Side-chain substitutions in a minibinder modelled against an Actinomadura scramblase

The starting design was a helical minibinder of 64 residues for which modelling found no reliable placement on its target, a scramblase from Actinomadura (possibly a single domain of it). All structures and binding effects described here were computed, and none of the binders was made or assayed.

Target sequence: MSALFGTGELLFSDDVFTDWEGAVLARVRRPRQTWRTMFTSGGKLQVVRADETLLFEMPNVDTGGVDEFRVEAADGIPPASVRKRRKLSPLKLEYTVQDDAGTPLGAVKTNPAWSPVEAEGTSGSPVATARLTGGHSWTVDLRANTSPGWDAVMLAMVIIADEMQGELSGMG

Starting design: MTREEIRELAERLAEAAARPGSAEAELQRAVVENYLRNPGKNPEQQRHWERFFRALEERLRAAA

In silico complex, binder last:
């Protein structure tokens, strides 16, 4: 059971996270591109609950934040740093995850197609998986023993992976 | 569920979203509409989506 939502079985589609019963759990709030939003959000994405309570912020992916970024969580959600590991092969992408003290939390692994996206703890045990089910639609499975910080990282990675689907489709 | 049945679900969600205080229905509609534009091809994942669509149908039927 997810620490953020009380369920680990999620859908992500059109910037909305729901459970499999149709309930809206969270949504992505994107900055408006006006001069006023430049002073308030700074170009970050906000992930909020259905009641608009902030869960975390992350960089806007089209600003080059894919290689290294920080998940800036709200109160009660520990922050984390995500850094792309140097290229291991052309078929693998890996991101290391650390807490704010630099303690390793694990890794997020994927491939150039950005599906599946798989998260593992430091022992290699599964933490979460996301899989593309259609264009810009995802199943997300958060393991029962996840933490709020890991849940936030995995949601951020799903948002990034979905953005990468748009870029891949545009290339094709 | 057939593609036409899913489209009918989207229409019923649109009707629900037109009512005041129906922000959730608007978001649920967006999810269903996105699926219609880009349906999945993996049979296992399509079964999970069918569960989702049937749950939304039950919610709408119970509210009627």
């Amino acid at each position: 059971m997810s620490a953020l939502f009380g369920t680990g079985e999620l859908l992500f589609s059109d910037d909305v996270f729901t459970d499999w019963e149709g309930a809206v759990l969270a949504r992505v709030r994107r900055p408006r591109q006006t001069w006023r939003t430049m002073f308030t959000s700074g170009g970050k994405l906000q992930v909020v609950r259905a009641d608009e309570t902030l869960l975390f912020e992350m960089p806007n992916v089209d600003t080059g934040g894919v290689d290294e970024f920080r998940v800036e969580a709200a109160d009660g959600i520990p922050p984390a740093s995500v850094r792309k590991r140097r290229k291991l092969s052309p078929l693998k992408l890996e991101y290391t995850v650390q807490d704010d003290a630099g303690t390793p939390l694990g890794a997020v692994k994927t491939n150039p197609a950005w599906s599946p996206v798989e998260a593992e703890g430091t022992s290699g045990s599964p933490v979460a998986t996301a899989r593309l089910t259609g264009g810009h639609s995802w199943t997300v499975d958060l393991r029962a023993n996840t933490s709020p910080g890991w849940d936030a990282v995995m949601l951020a990675m799903v948002i990034i992976a979905d953005e990468m689907q748009g870029e891949l489709s545009g290339m094709g | 569920m057939t593609r036409e049945e899913i489209r009918e679900l989207a229409e019923r969600l649109a009707e629900a979203a037109a009512r005041p205080g129906s922000a959730e229905a608007e978001l649920q509609r967006a999810v269903v509409e996105n699926y219609l534009r880009n349906p999945g091809k993996n049979p296992e994942q399509q079964r999970h989506w069918e569960r989702f669509f049937r749950a939304l149908e039950e919610r709408l039927r119970a509210a009627a």

Each round altered the template, meaning the best design up to that point, and was compared with it. All substitutions were in the binder.

Round 1. N38H/G40P/F52L changed two loop residues and one in helix 3, none of which had assignable contacts in the unplaced starting design. The combination was predicted to be advantageous and became the template. The binder now had a defined position, with H38 against target G135, P40 against target T133, and L52 among target L11, W20 and G22. Proline may have stiffened the loop, and leucine may have fitted better than a rigid ring, but the individual contributions were not separated.

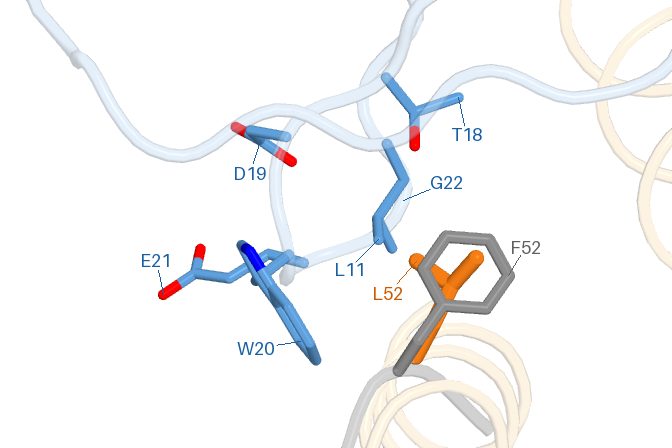
F52L beside target L11, W20 and G22, with the old side chain in gray, the new one in orange and target residues in blue. Each close-up shows one of several predicted models, with close polar atoms joined by dashes; the discussion ignores those that don't recur across predictions.

Round 2. H48E/L52E altered two helix 3 residues that both lay against target W20, with L52 also touching target L11 and G22. The predicted loss was large, and the binder could no longer be placed reliably. Two carboxylates were probably ill suited to a nonpolar patch bordered by the target's own acidic D19 and E21, although either could have been responsible.

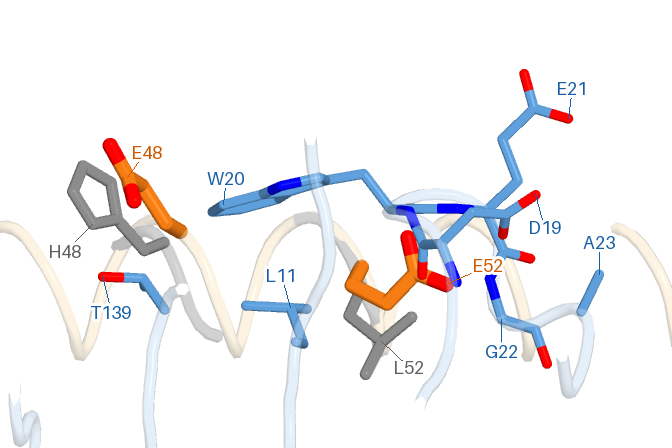
H48E/L52E superimposed on the template's pose, near target L11, W20 and G22.

Round 3. W49F replaced a helix 3 tryptophan that rested on target L11, S13 and S137 and formed a hydrogen bond with target T133. This single substitution was predicted to be severely damaging, leaving no dependable binding mode. Phenylalanine is smaller and lacks a hydrogen-bonding group, so it may have been a poor match for a surface mixing leucine with hydroxyl side chains.

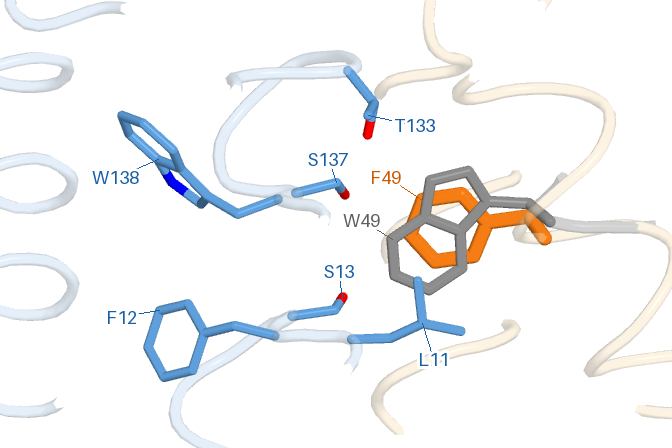
W49F overlaid on the template's pose, with target L11, S13, T133 and S137.

Round 4. In Q28V/P40L, the helix 2 glutamine had been hydrogen-bonded to the backbone of target G22, and the loop proline had touched target T133. The variant was far inferior by the score, and its position was uncertain. Valine could not supply that hydrogen bond and leucine would have loosened the loop, either of which might account for the result.

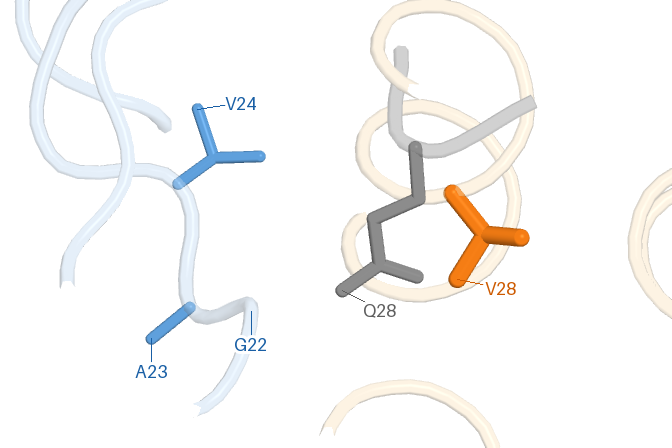
Q28V placed in the template's pose, next to target G22, A23 and V24.

Round 5. R51K/L56M exchanged two helix 3 residues for chemically similar ones, where R51 had leaned on target W20 and L56 on target G22. A large predicted loss followed, with no settled arrangement of the complex. Arginine's flat guanidinium group or leucine's branched shape may have mattered, but the contacts did not explain so strong an effect.

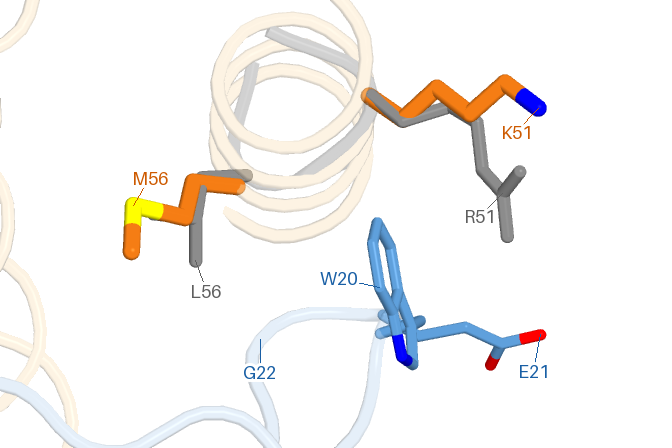
R51K/L56M superimposed on the template's pose, beside target W20, E21 and G22.

Round 6. L27F/H48I/R59H involved L27 in helix 2, which nestled against target V16, V24 and R27, and two residues in helix 3: H48, on target W20, and R59, which only grazed target E21 and A23. The set was predicted to be strongly damaging, and the docking became unreliable. A bulkier ring at position 27 might have crowded the valines, though the other two substitutions could equally have contributed.

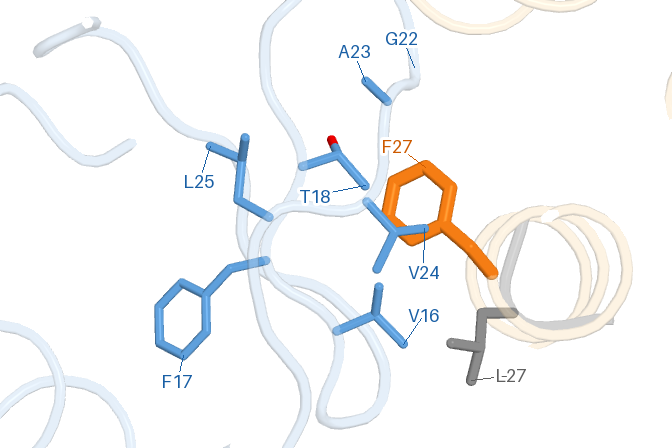
L27F overlaid on the template's pose, near target V16 and V24.

Round 7. L27F/V31L/L52E changed three aliphatic contacts: L27 with target V16, V24 and R27, neighbouring helix 2 residue V31 with target S13 and V16, and L52 with target L11, W20 and G22. The design was greatly inferior by the score and had no trustworthy placement. Crowding around target V16 and burial of a charge at position 52 were both plausible causes. L27F and L52E had each now appeared in two losing combinations, but neither had been examined alone.

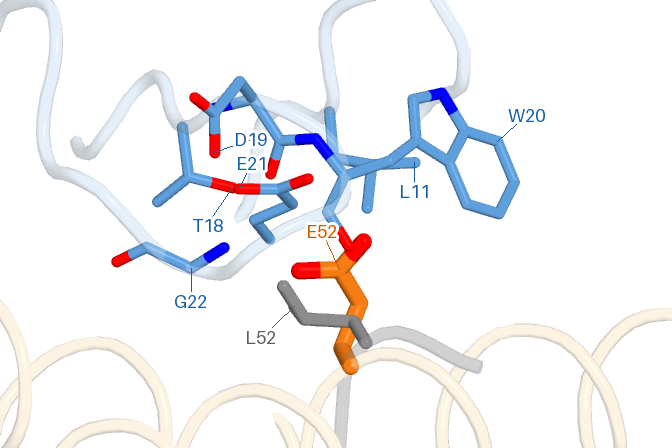
L52E placed in the template's pose, among target L11, W20 and G22.

Round 8. E24Y/L56F introduced an aromatic ring into each of helices 2 and 3. Binder E24 had touched target V24 and hydrogen-bonded to its backbone, while L56 had covered target G22. The pair brought a large predicted loss, and no clear pose remained. Tyrosine probably could not reproduce the carboxylate's backbone bond, and phenylalanine may have been too large for the close approach to glycine.

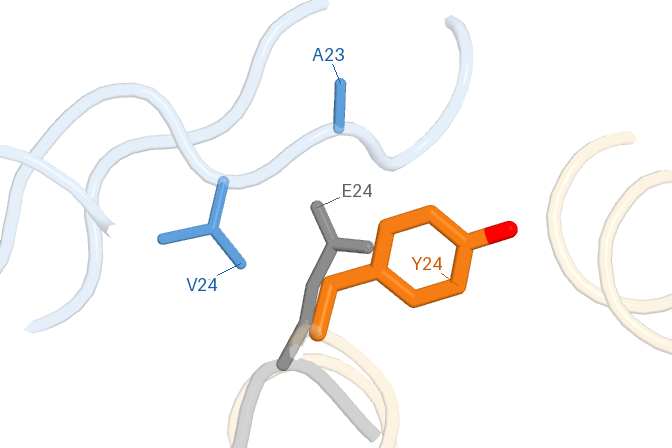
E24Y superimposed on the template's pose, beside target A23 and V24.

Round 9. L27E put an acid in place of the leucine lying on target V16, V24 and R27. On its own it was predicted to be severely damaging, and the binder lost its defined position. Although glutamate could in principle have paired with the target arginine, the result suggested that nonpolar contact with the two valines mattered more.

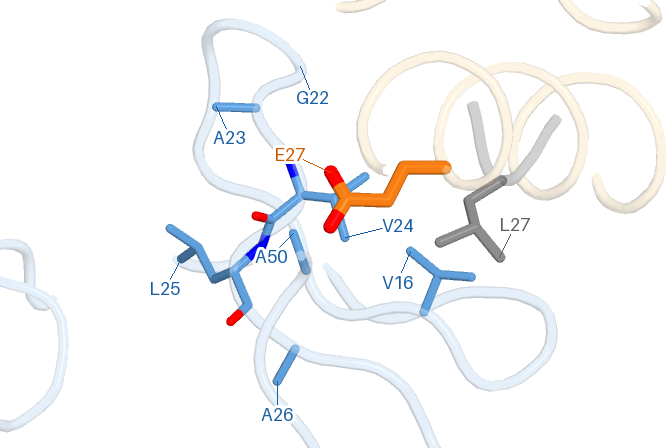
L27E overlaid on the template's pose, near target V16, A23 and V24.

Round 10. H48K replaced the helix 3 histidine that rested on target W20. The predicted gain was large, and the variant became the template. K48 kept the contact with target W20, and binder W49 now touched that tryptophan too, giving up its contacts with target S13 and S137 and its hydrogen bond to target T133. Lysine's long, flexible chain may have lain well along the indole while allowing W49 to shift, and its positive charge probably suited this acidic region.

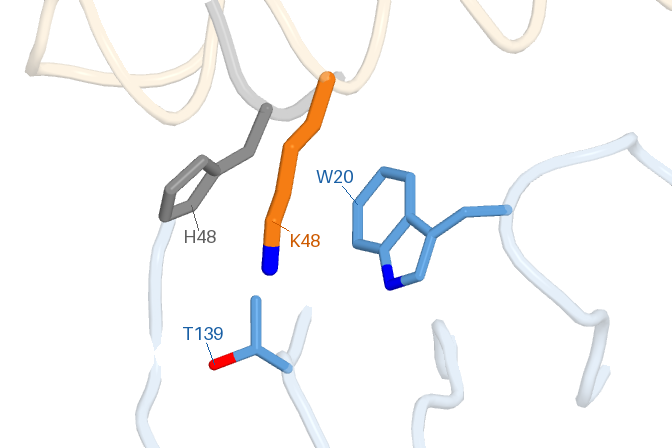
H48K with target W20 and T139.

Round 11. E24A/L52H/A55F affected E24, which contacted target V24 and bonded to its backbone, L52, now on target W20 and G22, and helix 3 residue A55, on target E21. By the score the variant was far inferior, and its orientation was unresolved. It removed a hydrogen-bond acceptor, made a nonpolar contact more polar and added bulk at a close approach, so no single cause could be assigned.

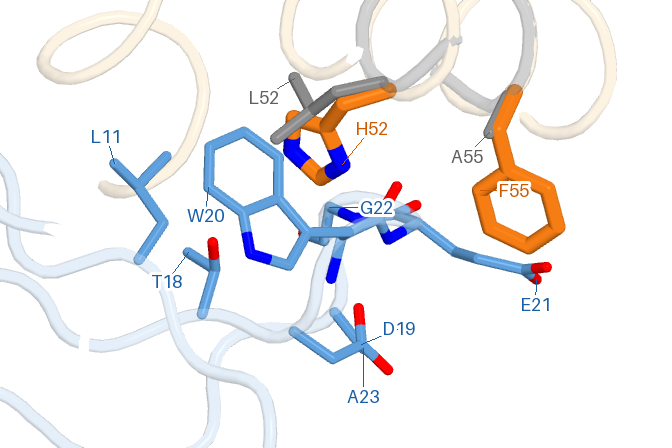
L52H/A55F placed in the template's pose, near target W20, E21 and G22.

Round 12. L27E/L52V altered the leucine on target V16, V24 and R27 and the leucine on target W20 and G22. A heavy predicted loss resulted, again without a reliable pose. Because L27E alone had done as much to the preceding template, it was the likely cause, and the effect of the shorter valine remained unknown.

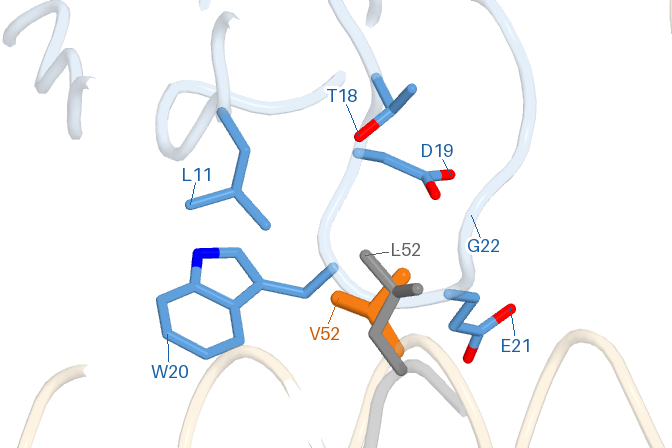
L52V with target L11, W20 and G22.

Round 13. A30R/A55G changed a helix 2 alanine with no persistent target contact and the helix 3 alanine touching target E21. The pair was predicted to be advantageous and was carried forward as the template. R30 formed a salt bridge with target D14 and a hydrogen bond to its backbone, while G55 only brushed target E21. Binder R51 also gained a salt bridge with target E9, and the backbone of L52 hydrogen-bonded to that of target W20. Arginine plausibly added an anchor and glycine may have let helix 3 settle closer, but neither substitution was made alone.

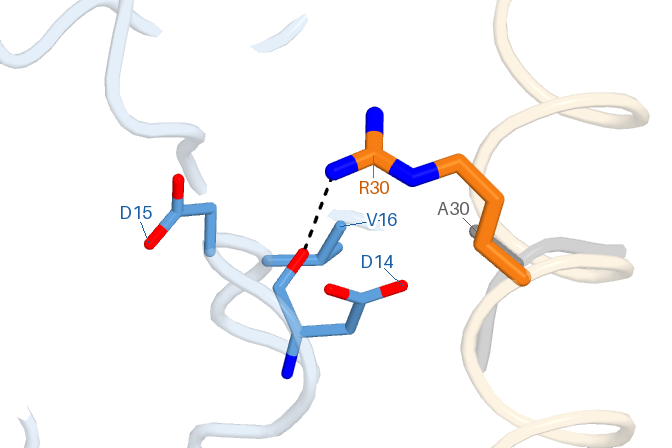
A30R beside target D14, D15 and V16.

Round 14. W49Y replaced the tryptophan that by then lay against target L11 and W20. It was predicted to be tolerated, with essentially no change, and the template kept W49. Y49 preserved both contacts and added a hydrogen bond to target S137, while the salt bridge between binder R51 and target E9 disappeared. The contrast with W49F suggested that a ring bearing a polar group suited this position, although the two substitutions were made on different templates.

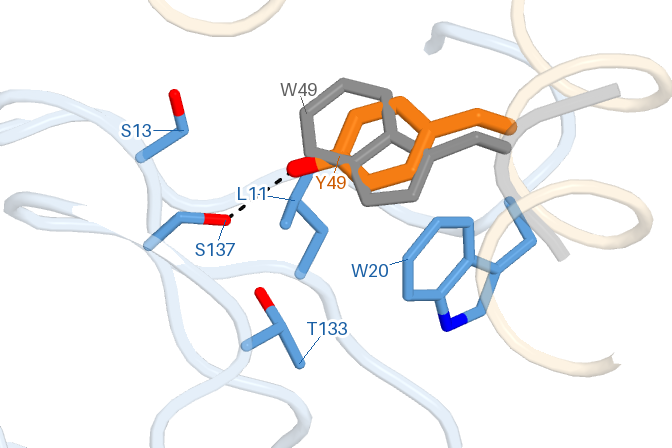
W49Y among target L11, S13, W20, T133 and S137.

Round 15. Q28L/P40I/R51G removed the glutamine that bonded to the backbone of target G22 and touched target V24, the proline that only skimmed target T133, and the arginine that engaged target E9 and W20. The combination was predicted to be highly damaging, and the complex had no well-defined geometry. Loss of the polar contacts was a likely reason, though a more flexible loop and a glycine within helix 3 might also have weakened the binder's fold.

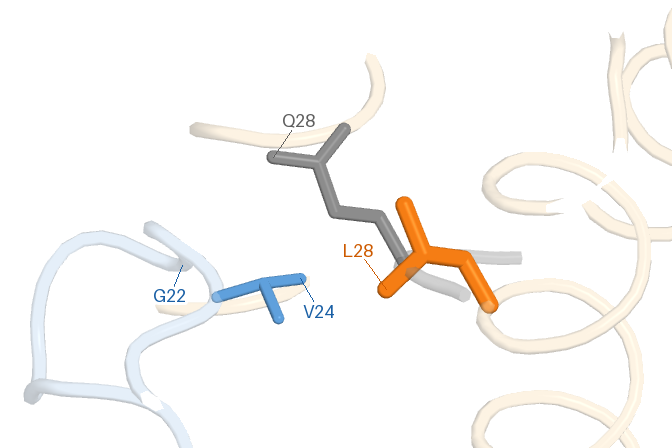
Q28L with target G22 and V24.

Round 16. R30M substituted an uncharged side chain for the arginine that held target D14 through a salt bridge and a backbone hydrogen bond. The outcome was a large predicted loss. M30 made only marginal contact with target D14, and binder R51 lost its salt bridge to target E9. This supported a role for arginine at position 30, but the contacts did not fully explain the size of the loss, since earlier templates had managed with alanine there.

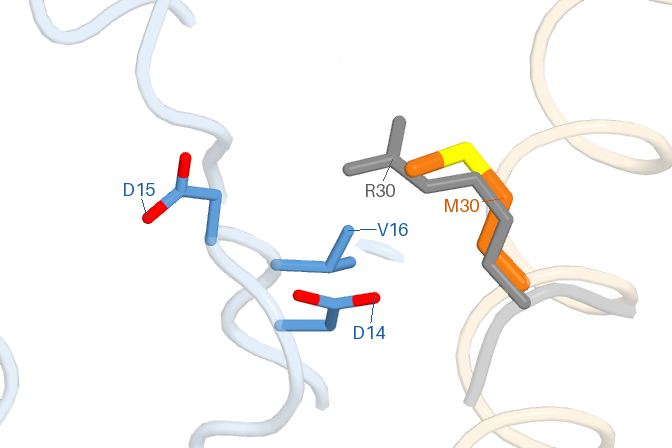
R30M beside target D14, D15 and V16.

The best design was that of round 13, which carried A30R/N38H/G40P/H48K/F52L/A55G. It was far superior to the starting design by the score, and its interface was predicted with confidence.

Final design: MTREEIRELAERLAEAAARPGSAEAELQRRVVENYLRHPPKNPEQQRKWERLFRGLEERLRAAA

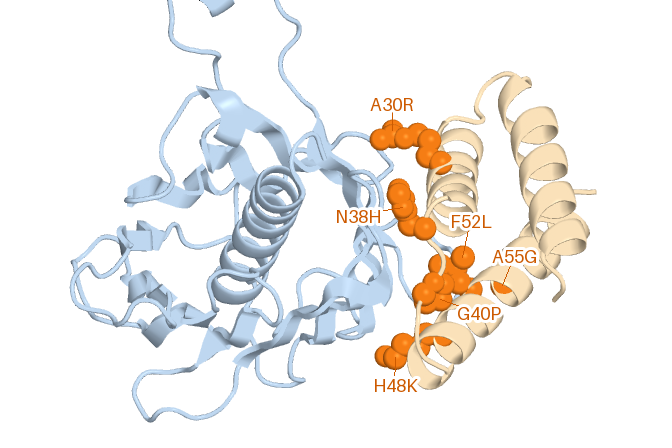
The whole final complex, with the target in pale blue, the binder in pale orange and side chains that differ from the start as orange spheres.

The predictions favored a binder that surrounded target W20 with helix 3, using lysine at 48, tryptophan or tyrosine at 49, arginine at 51 and leucine at 52, while L56 covered target G22. In helix 2 they favored aliphatic L27 and V31 over target V16, flanked by polar side chains that reached the target backbone: E24 to target V24 and Q28 to target G22. Positive residues matched the target's acids, with R30 at target D14 and R51 at target E9. Binder N34, which was never varied, hydrogen-bonded to target S13, S137 and the G135 backbone, and binder H38, Q45 and R59 touched target G135, T133 and A23, respectively.

The clearest things to avoid, each predicted to be damaging on its own, were glutamate at 27, phenylalanine at 49 and methionine in place of R30. The predictions also disfavored acids facing target W20, larger side chains at 27, 31, 55 and 56, and replacement of E24, Q28, P40 or R51, although that evidence came only from combined substitutions.